Side-chain edits in a minibinder against a gammaproteobacterial DUF4440 domain-containing protein

Target, a DUF4440 domain-containing protein from Gammaproteobacteria: MTLEHLKKRECSLHGARRRDRDWLEQILHPDFCEITRSGTLVDRAETIAALVREKGAPAILSADFTLLKTGENSAILRYRTVCPDGSRAALRASYWLRGEDERWHLVFHQGTPTADGD

Starting design, a 68-residue minibinder: MLSFEEFLREMYGGPVTDEEVRKSARGYYEDFLEAQEAYNRGEKPDILFPLYPPFDAAEVLELIEKIQ

The site on the target includes a loop from E54 to I60, facing binder helix 2, and a partly hydrophobic surface around L13, F32, T47 and H109, facing the long binder loop that follows. Target T36, R37 and S38 lie near that loop's junction with helix 3. All structures and binding outcomes here come from computation rather than experiment. Each mutant is made from, and compared with, the best design so far, called the incumbent. Residues belong to the binder unless assigned to the target.

The Y28F, E30G, D56I mutant is predicted to be a far worse binder than the starting design, and cannot be placed reliably on the target. Originally, Y28 in helix 2 hydrogen bonds to target E54, E30 rests against target K55, and loop residue D56 hydrogen bonds to target T36 and S38. Phenylalanine and isoleucine cannot make those side-chain bonds, and glycine may weaken the helix, but their effects are not separable.

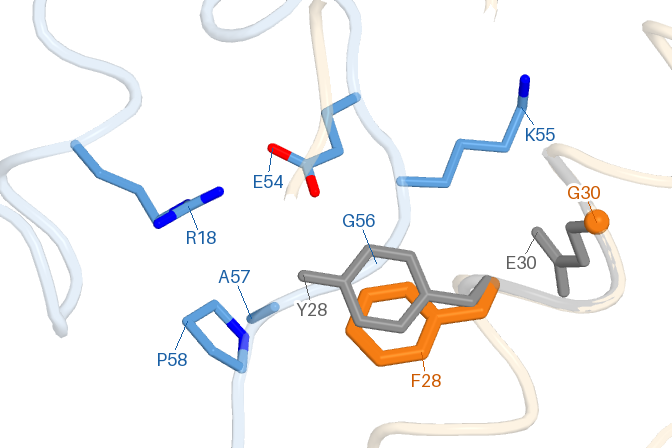
Y28F and E30G laid onto the earlier pose near target R18 and E54 to P58, with old side chains gray, new ones orange and target residues blue. Throughout, dashed lines are the polar contacts of just the one model drawn; the text counts only contacts that most of the models share.

For the binder carrying D31E and P53A, predicted association is favored over the incumbent. In helix 2, D31 hydrogen bonds to the backbone of target K55 and G56 but sits near the like charge of target E54. The longer glutamate keeps those bonds and appears to ease the repulsion, although a salt bridge to target K55 is lost. Loop position 53 only grazes the target with either residue. Both edits are carried forward.

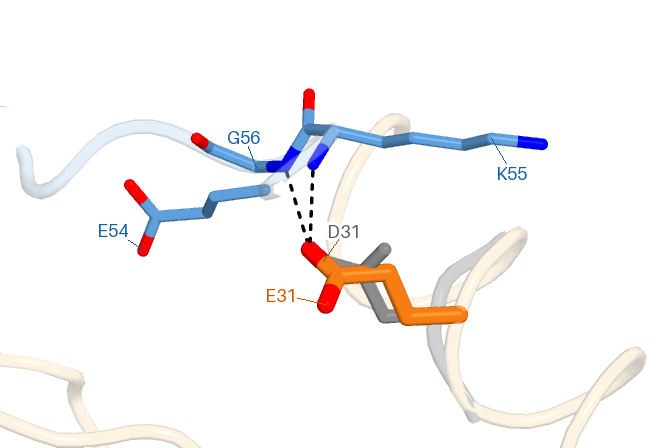
D31E beside target E54, K55 and G56.

With E30D, L51M and D56A, binding is expected to be far looser than the incumbent's. In the loop, methionine preserves the backbone hydrogen bonds of L51 to target R18 and E34 but loses contact with target H109. Alanine gives up the bonds of D56 to target T36 and S38, and the shorter D30 scarcely reaches target K55. Any of these losses could contribute.

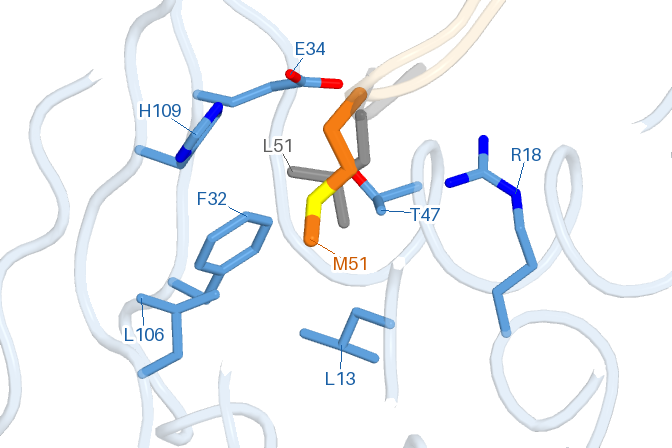
L51M among target R18, F32, E34, T47 and H109.

The S24Y, Y28F mutant is modelled as a worse binder than the incumbent. Both helix 2 positions still lie against the target loop, but the hydrogen bonds from S24 to the target A57 backbone and from Y28 to target E54 disappear. This suggests that aromatic contact alone does not replace well-placed hydroxyl groups.

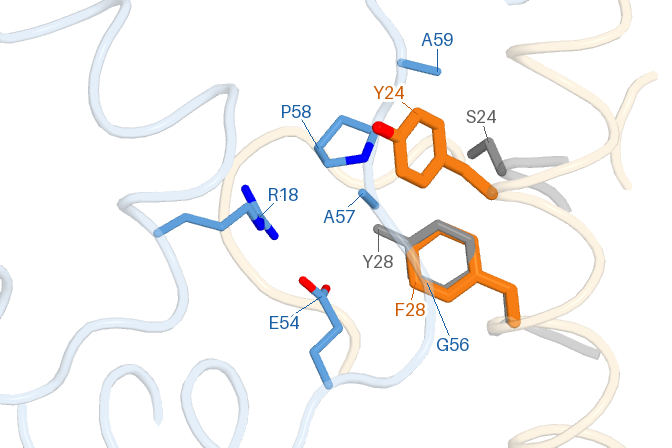
S24Y and Y28F near target E54, G56, A57 and A59.

For the binder carrying G27S, E31L and L48H, computed association is disfavored relative to the incumbent. Leucine at 31 cannot accept hydrogen bonds from the backbone of target K55 and G56, and makes no lasting contact. In the loop, histidine largely gives up the packing of L48 against target V42, E46 and A50. A new contact between S27 in helix 2 and target K55 evidently does not compensate.

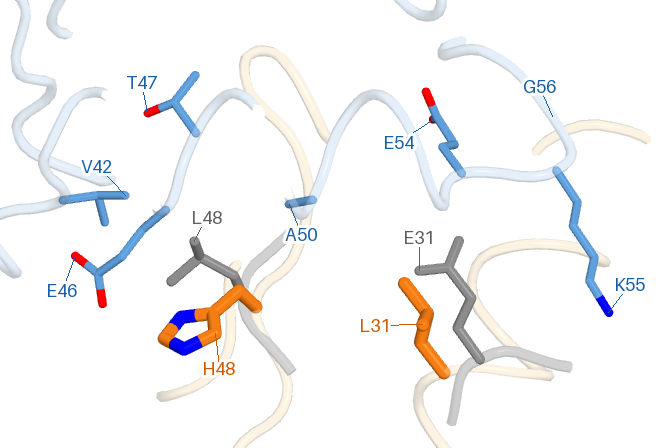
L48H and E31L with target V42, E46, A50 and E54 to G56.

The edits D18M, E31K and Y52L give far looser predicted binding than the incumbent, with no dependable model of the complex. In the incumbent, loop residue Y52 hydrogen bonds to target E10 and nestles among target L13, H14, I60, R92 and H109, while D18, in an earlier loop, touches target D85. Leucine lacks the tyrosine's ring and hydroxyl, and lysine at 31 would put a positive charge near target K55. Both are plausible causes.

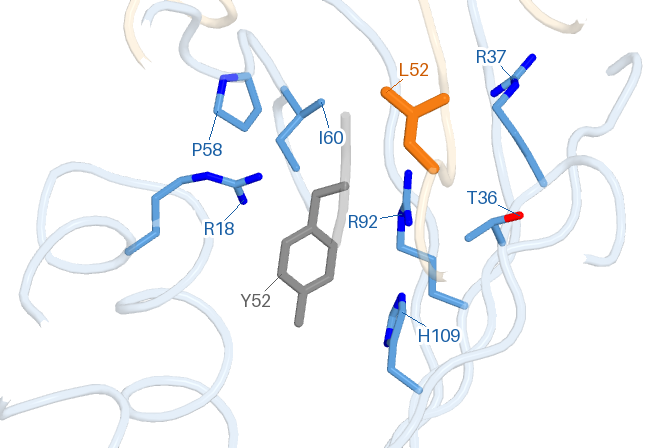
Y52L laid onto the earlier pose near target P58, I60, R92 and H109.

The E30F, E31W mutant is predicted to bind the target far less well than the incumbent. Phenylalanine loses the contact of E30 with target K55. Tryptophan lies across target R53, E54 and K55, but without the glutamate's hydrogen bonds to the target backbone. Bulk seems a poor substitute for polar recognition at this charged loop.

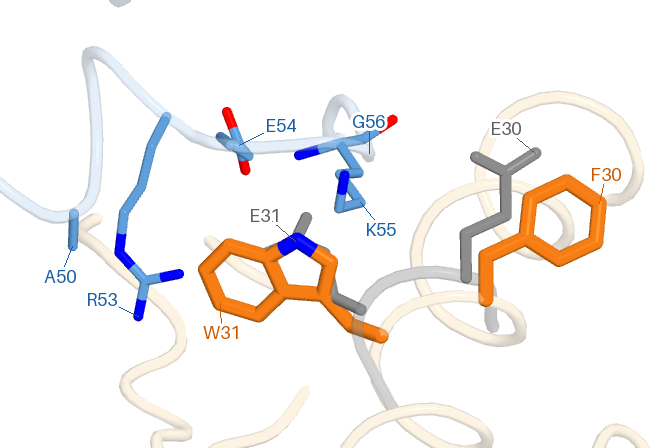
E30F and E31W beside target R53, E54, K55 and G56.

For the binder carrying L51V and E59D, modelled association is strongly disfavored relative to the incumbent. Both edits shorten a side chain. Valine no longer reaches target F32 or T47, and its backbone loses the hydrogen bond to target E34. In helix 3, aspartate keeps the charge of E59 but not its salt bridge to target R37. Reach may therefore matter at both positions.

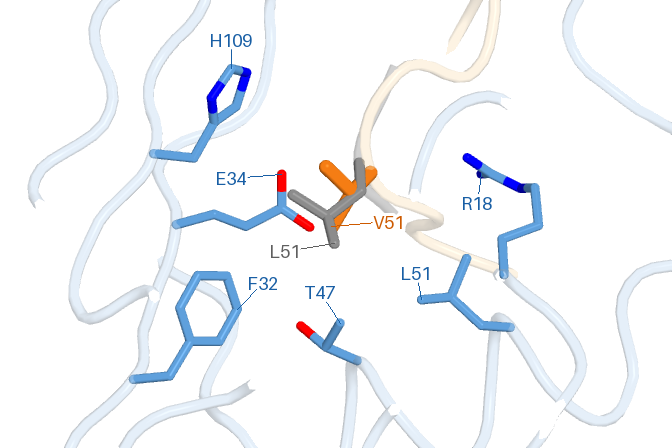
L51V among target R18, F32, E34, T47 and H109.

With D46E and Y52I, binding is expected to be looser than the incumbent's. Isoleucine retains some of the tyrosine's neighbors and adds target P58, but loses target L13, H109 and the hydrogen bond to target E10. At loop position 46, glutamate keeps a backbone hydrogen bond to target R53 without the salt bridge. The bridge from E59 to target R37 also disappears, so the cost may be spread across the interface.

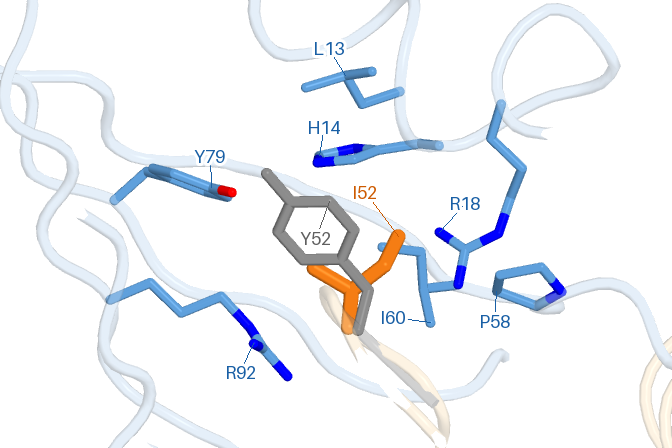
Y52I near target L13, H14, P58, I60 and R92.

The A53D, A58L mutant is computed to be a worse binder than the incumbent. Neither alanine makes much contact. Aspartate gains a salt bridge to target R18, and leucine in helix 3 meets target S38. However, D53 also approaches the negative charge of target E54, and Y28 loses its packing against that residue. Repulsion and disturbed packing may outweigh the gains.

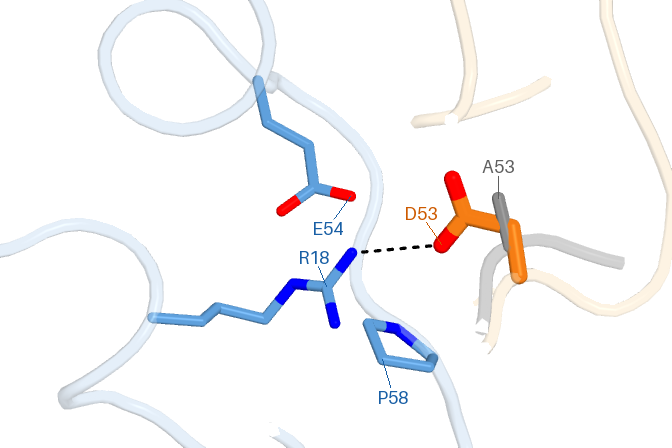
A53D with target R18, E54 and P58.

For the binder carrying Y12W and L51Y, predicted association is strongly disfavored relative to the incumbent, and its placement is uncertain. In the incumbent, Y12 in helix 1 leans on target R88, and L51 fits among target F32, E34, T47 and H109. A tyrosine may be too large or polar for that space, although the tryptophan could also be responsible.

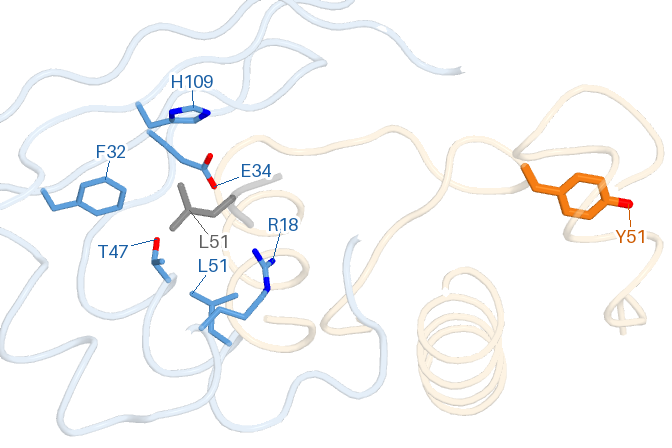
L51Y laid onto the earlier pose among target F32, E34, T47 and H109.

The edits L51I and D56I give far looser computed binding than the incumbent, again without a trustworthy bound structure. Isoleucine at 56 removes the carboxylate that bonds to target T36 and S38. At 51 it keeps leucine's size but branches closer to the backbone, which might disturb the fit against target F32 and T47.

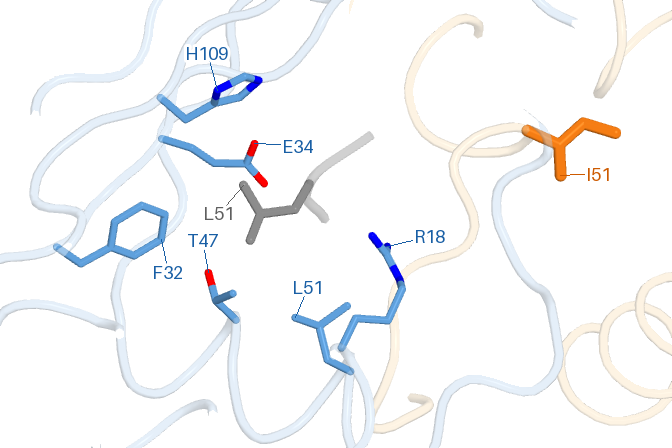
L51I laid onto the earlier pose among target F32, E34, T47 and H109.

The F55H, E59Y mutant is predicted to be a worse binder than the incumbent. Loop position 55 is marginal to the interface with either ring. Tyrosine at 59 loses both the salt bridge and the packing with target R37, and finds no stable partner. The missing charge pair is the more evident explanation, though contacts of Y12, D18 and S24 are lost too.

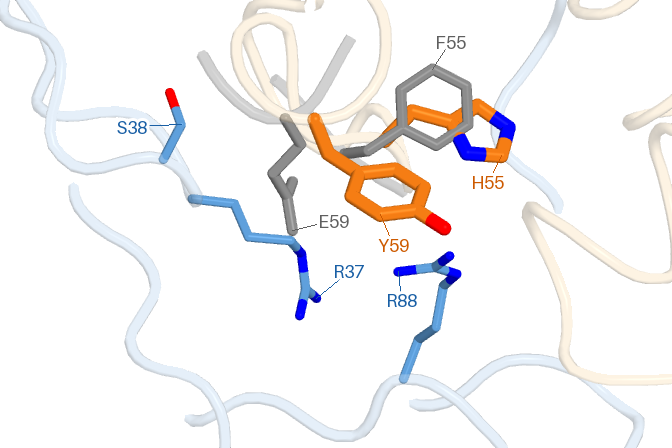
F55H and E59Y near target R37, S38 and R88.

For the binder carrying E31V and E34D, computed association is much less favorable than for the incumbent. Valine still touches target K55 but cannot make the glutamate's bonds to the target backbone. One turn along helix 2, shortening E34 removes its salt bridge to the same lysine. Together the edits probably loosen the helix's hold on the target loop.

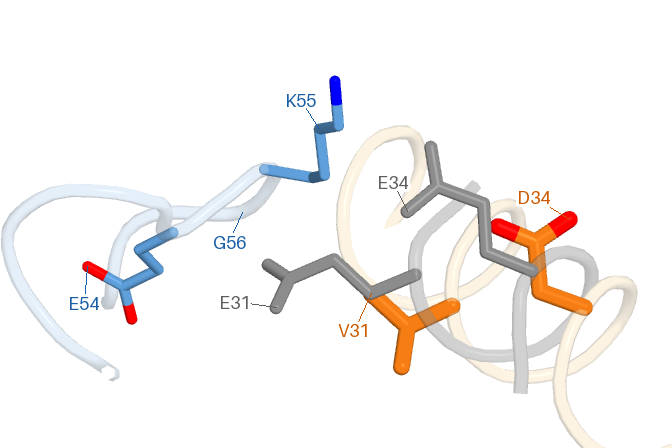
E31V and E34D beside target E54, K55 and G56.

With D18N, E31Q and L48S, binding is expected to be tighter than the incumbent's. N18 still touches target D85, and Q31 still lies against target E54 while bonding to the backbone of target K55 and G56. Each amide thus removes a negative charge beside a target acid. Serine trades the broader packing of L48 for a hydrogen bond to target E46. Any of these changes may help, and all three are carried forward.

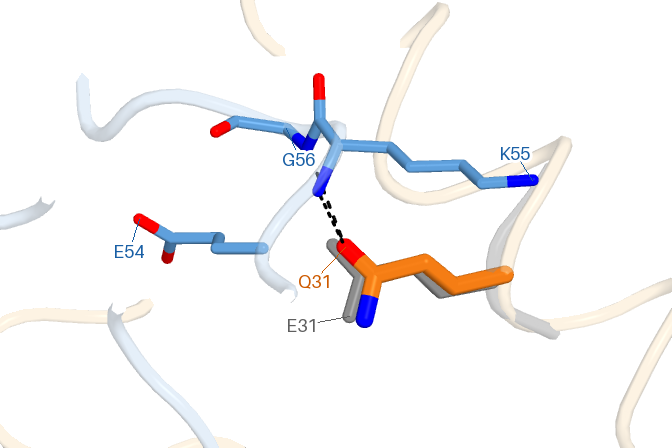
E31Q beside target E54, K55 and G56.

The Y28R, F55H mutant is modelled as a worse binder than this new incumbent. Arginine forms a salt bridge with target E54 and bonds to the target G56 backbone, but loses the tyrosine's packing against target G56 and A57 and approaches the positive target R18. H55 meets target R88, while the M11 backbone loses its bond to that residue. The new interactions apparently fail to repay these costs.

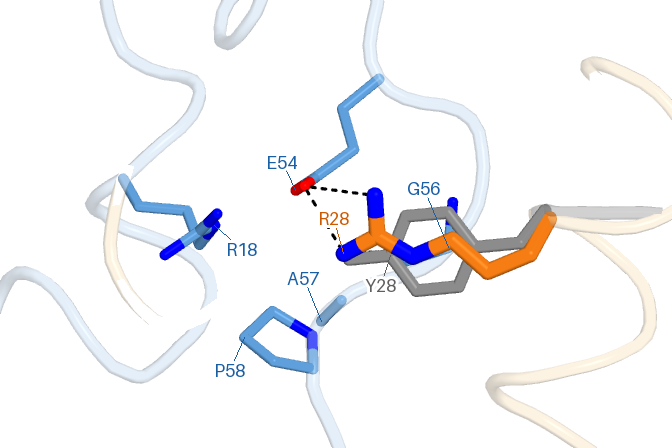
Y28R near target R18, E54, G56 and A57.

For the binder carrying Q31E, S48F and P50I, predicted association is disfavored relative to the incumbent. Glutamate keeps the bonds to the target backbone, but here its charge lies close to target E54. Phenylalanine exchanges the serine's bond to target E46 for contact with target R53. Isoleucine adds target V42 to the contacts of loop residue P50, yet neighboring L51 loses target F32 and T47, perhaps because proline helps shape the loop.

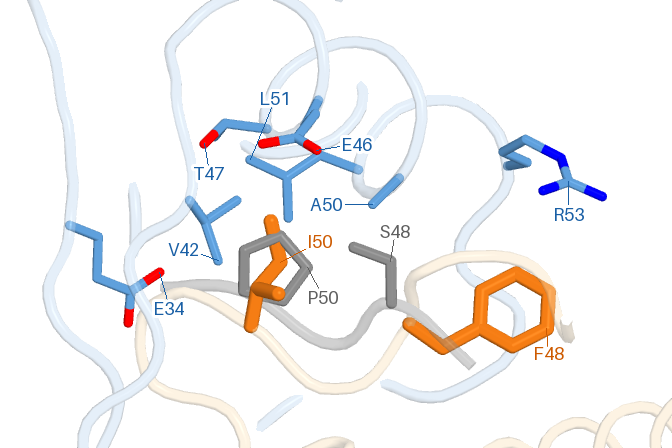
S48F and P50I near target V42, E46, T47, A50 and R53.

The best design overall carries D18N, D31Q, L48S and P53A relative to the start: MLSFEEFLREMYGGPVTNEEVRKSARGYYEQFLEAQEAYNRGEKPDISFPLYAPFDAAEVLELIEKIQ

Its interface is modelled with confidence, and it is predicted to bind far better than the starting design.

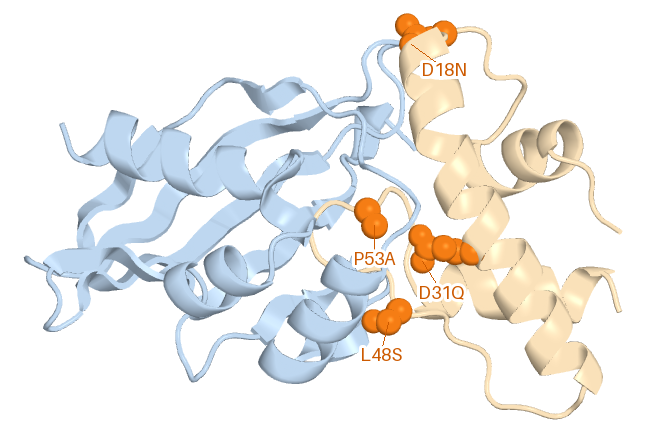
The whole final complex, with the target pale blue, the binder pale orange and side chains that differ from the start as orange spheres.

The predictions favor a binder loop with leucine at 51 against target F32, T47 and H109, tyrosine at 52 reaching target E10, and aspartate at 56 bonding to target T36 and S38, supported by P50 and a small polar residue at 48. On helix 2 they favor S24, Y28 and a hydrogen-bond acceptor at 31, preferably neutral glutamine. Acids of suitable length, D46, E34 and E59, pair with target R53, K55 and R37 respectively. Because the edits come in groups, each preference remains an inference. Taken together, the predictions argue against reshaping L51, replacing hydrogen-bonding groups with hydrophobic ones, shortening the salt-bridging glutamates, and placing like charges beside target E54 or R18.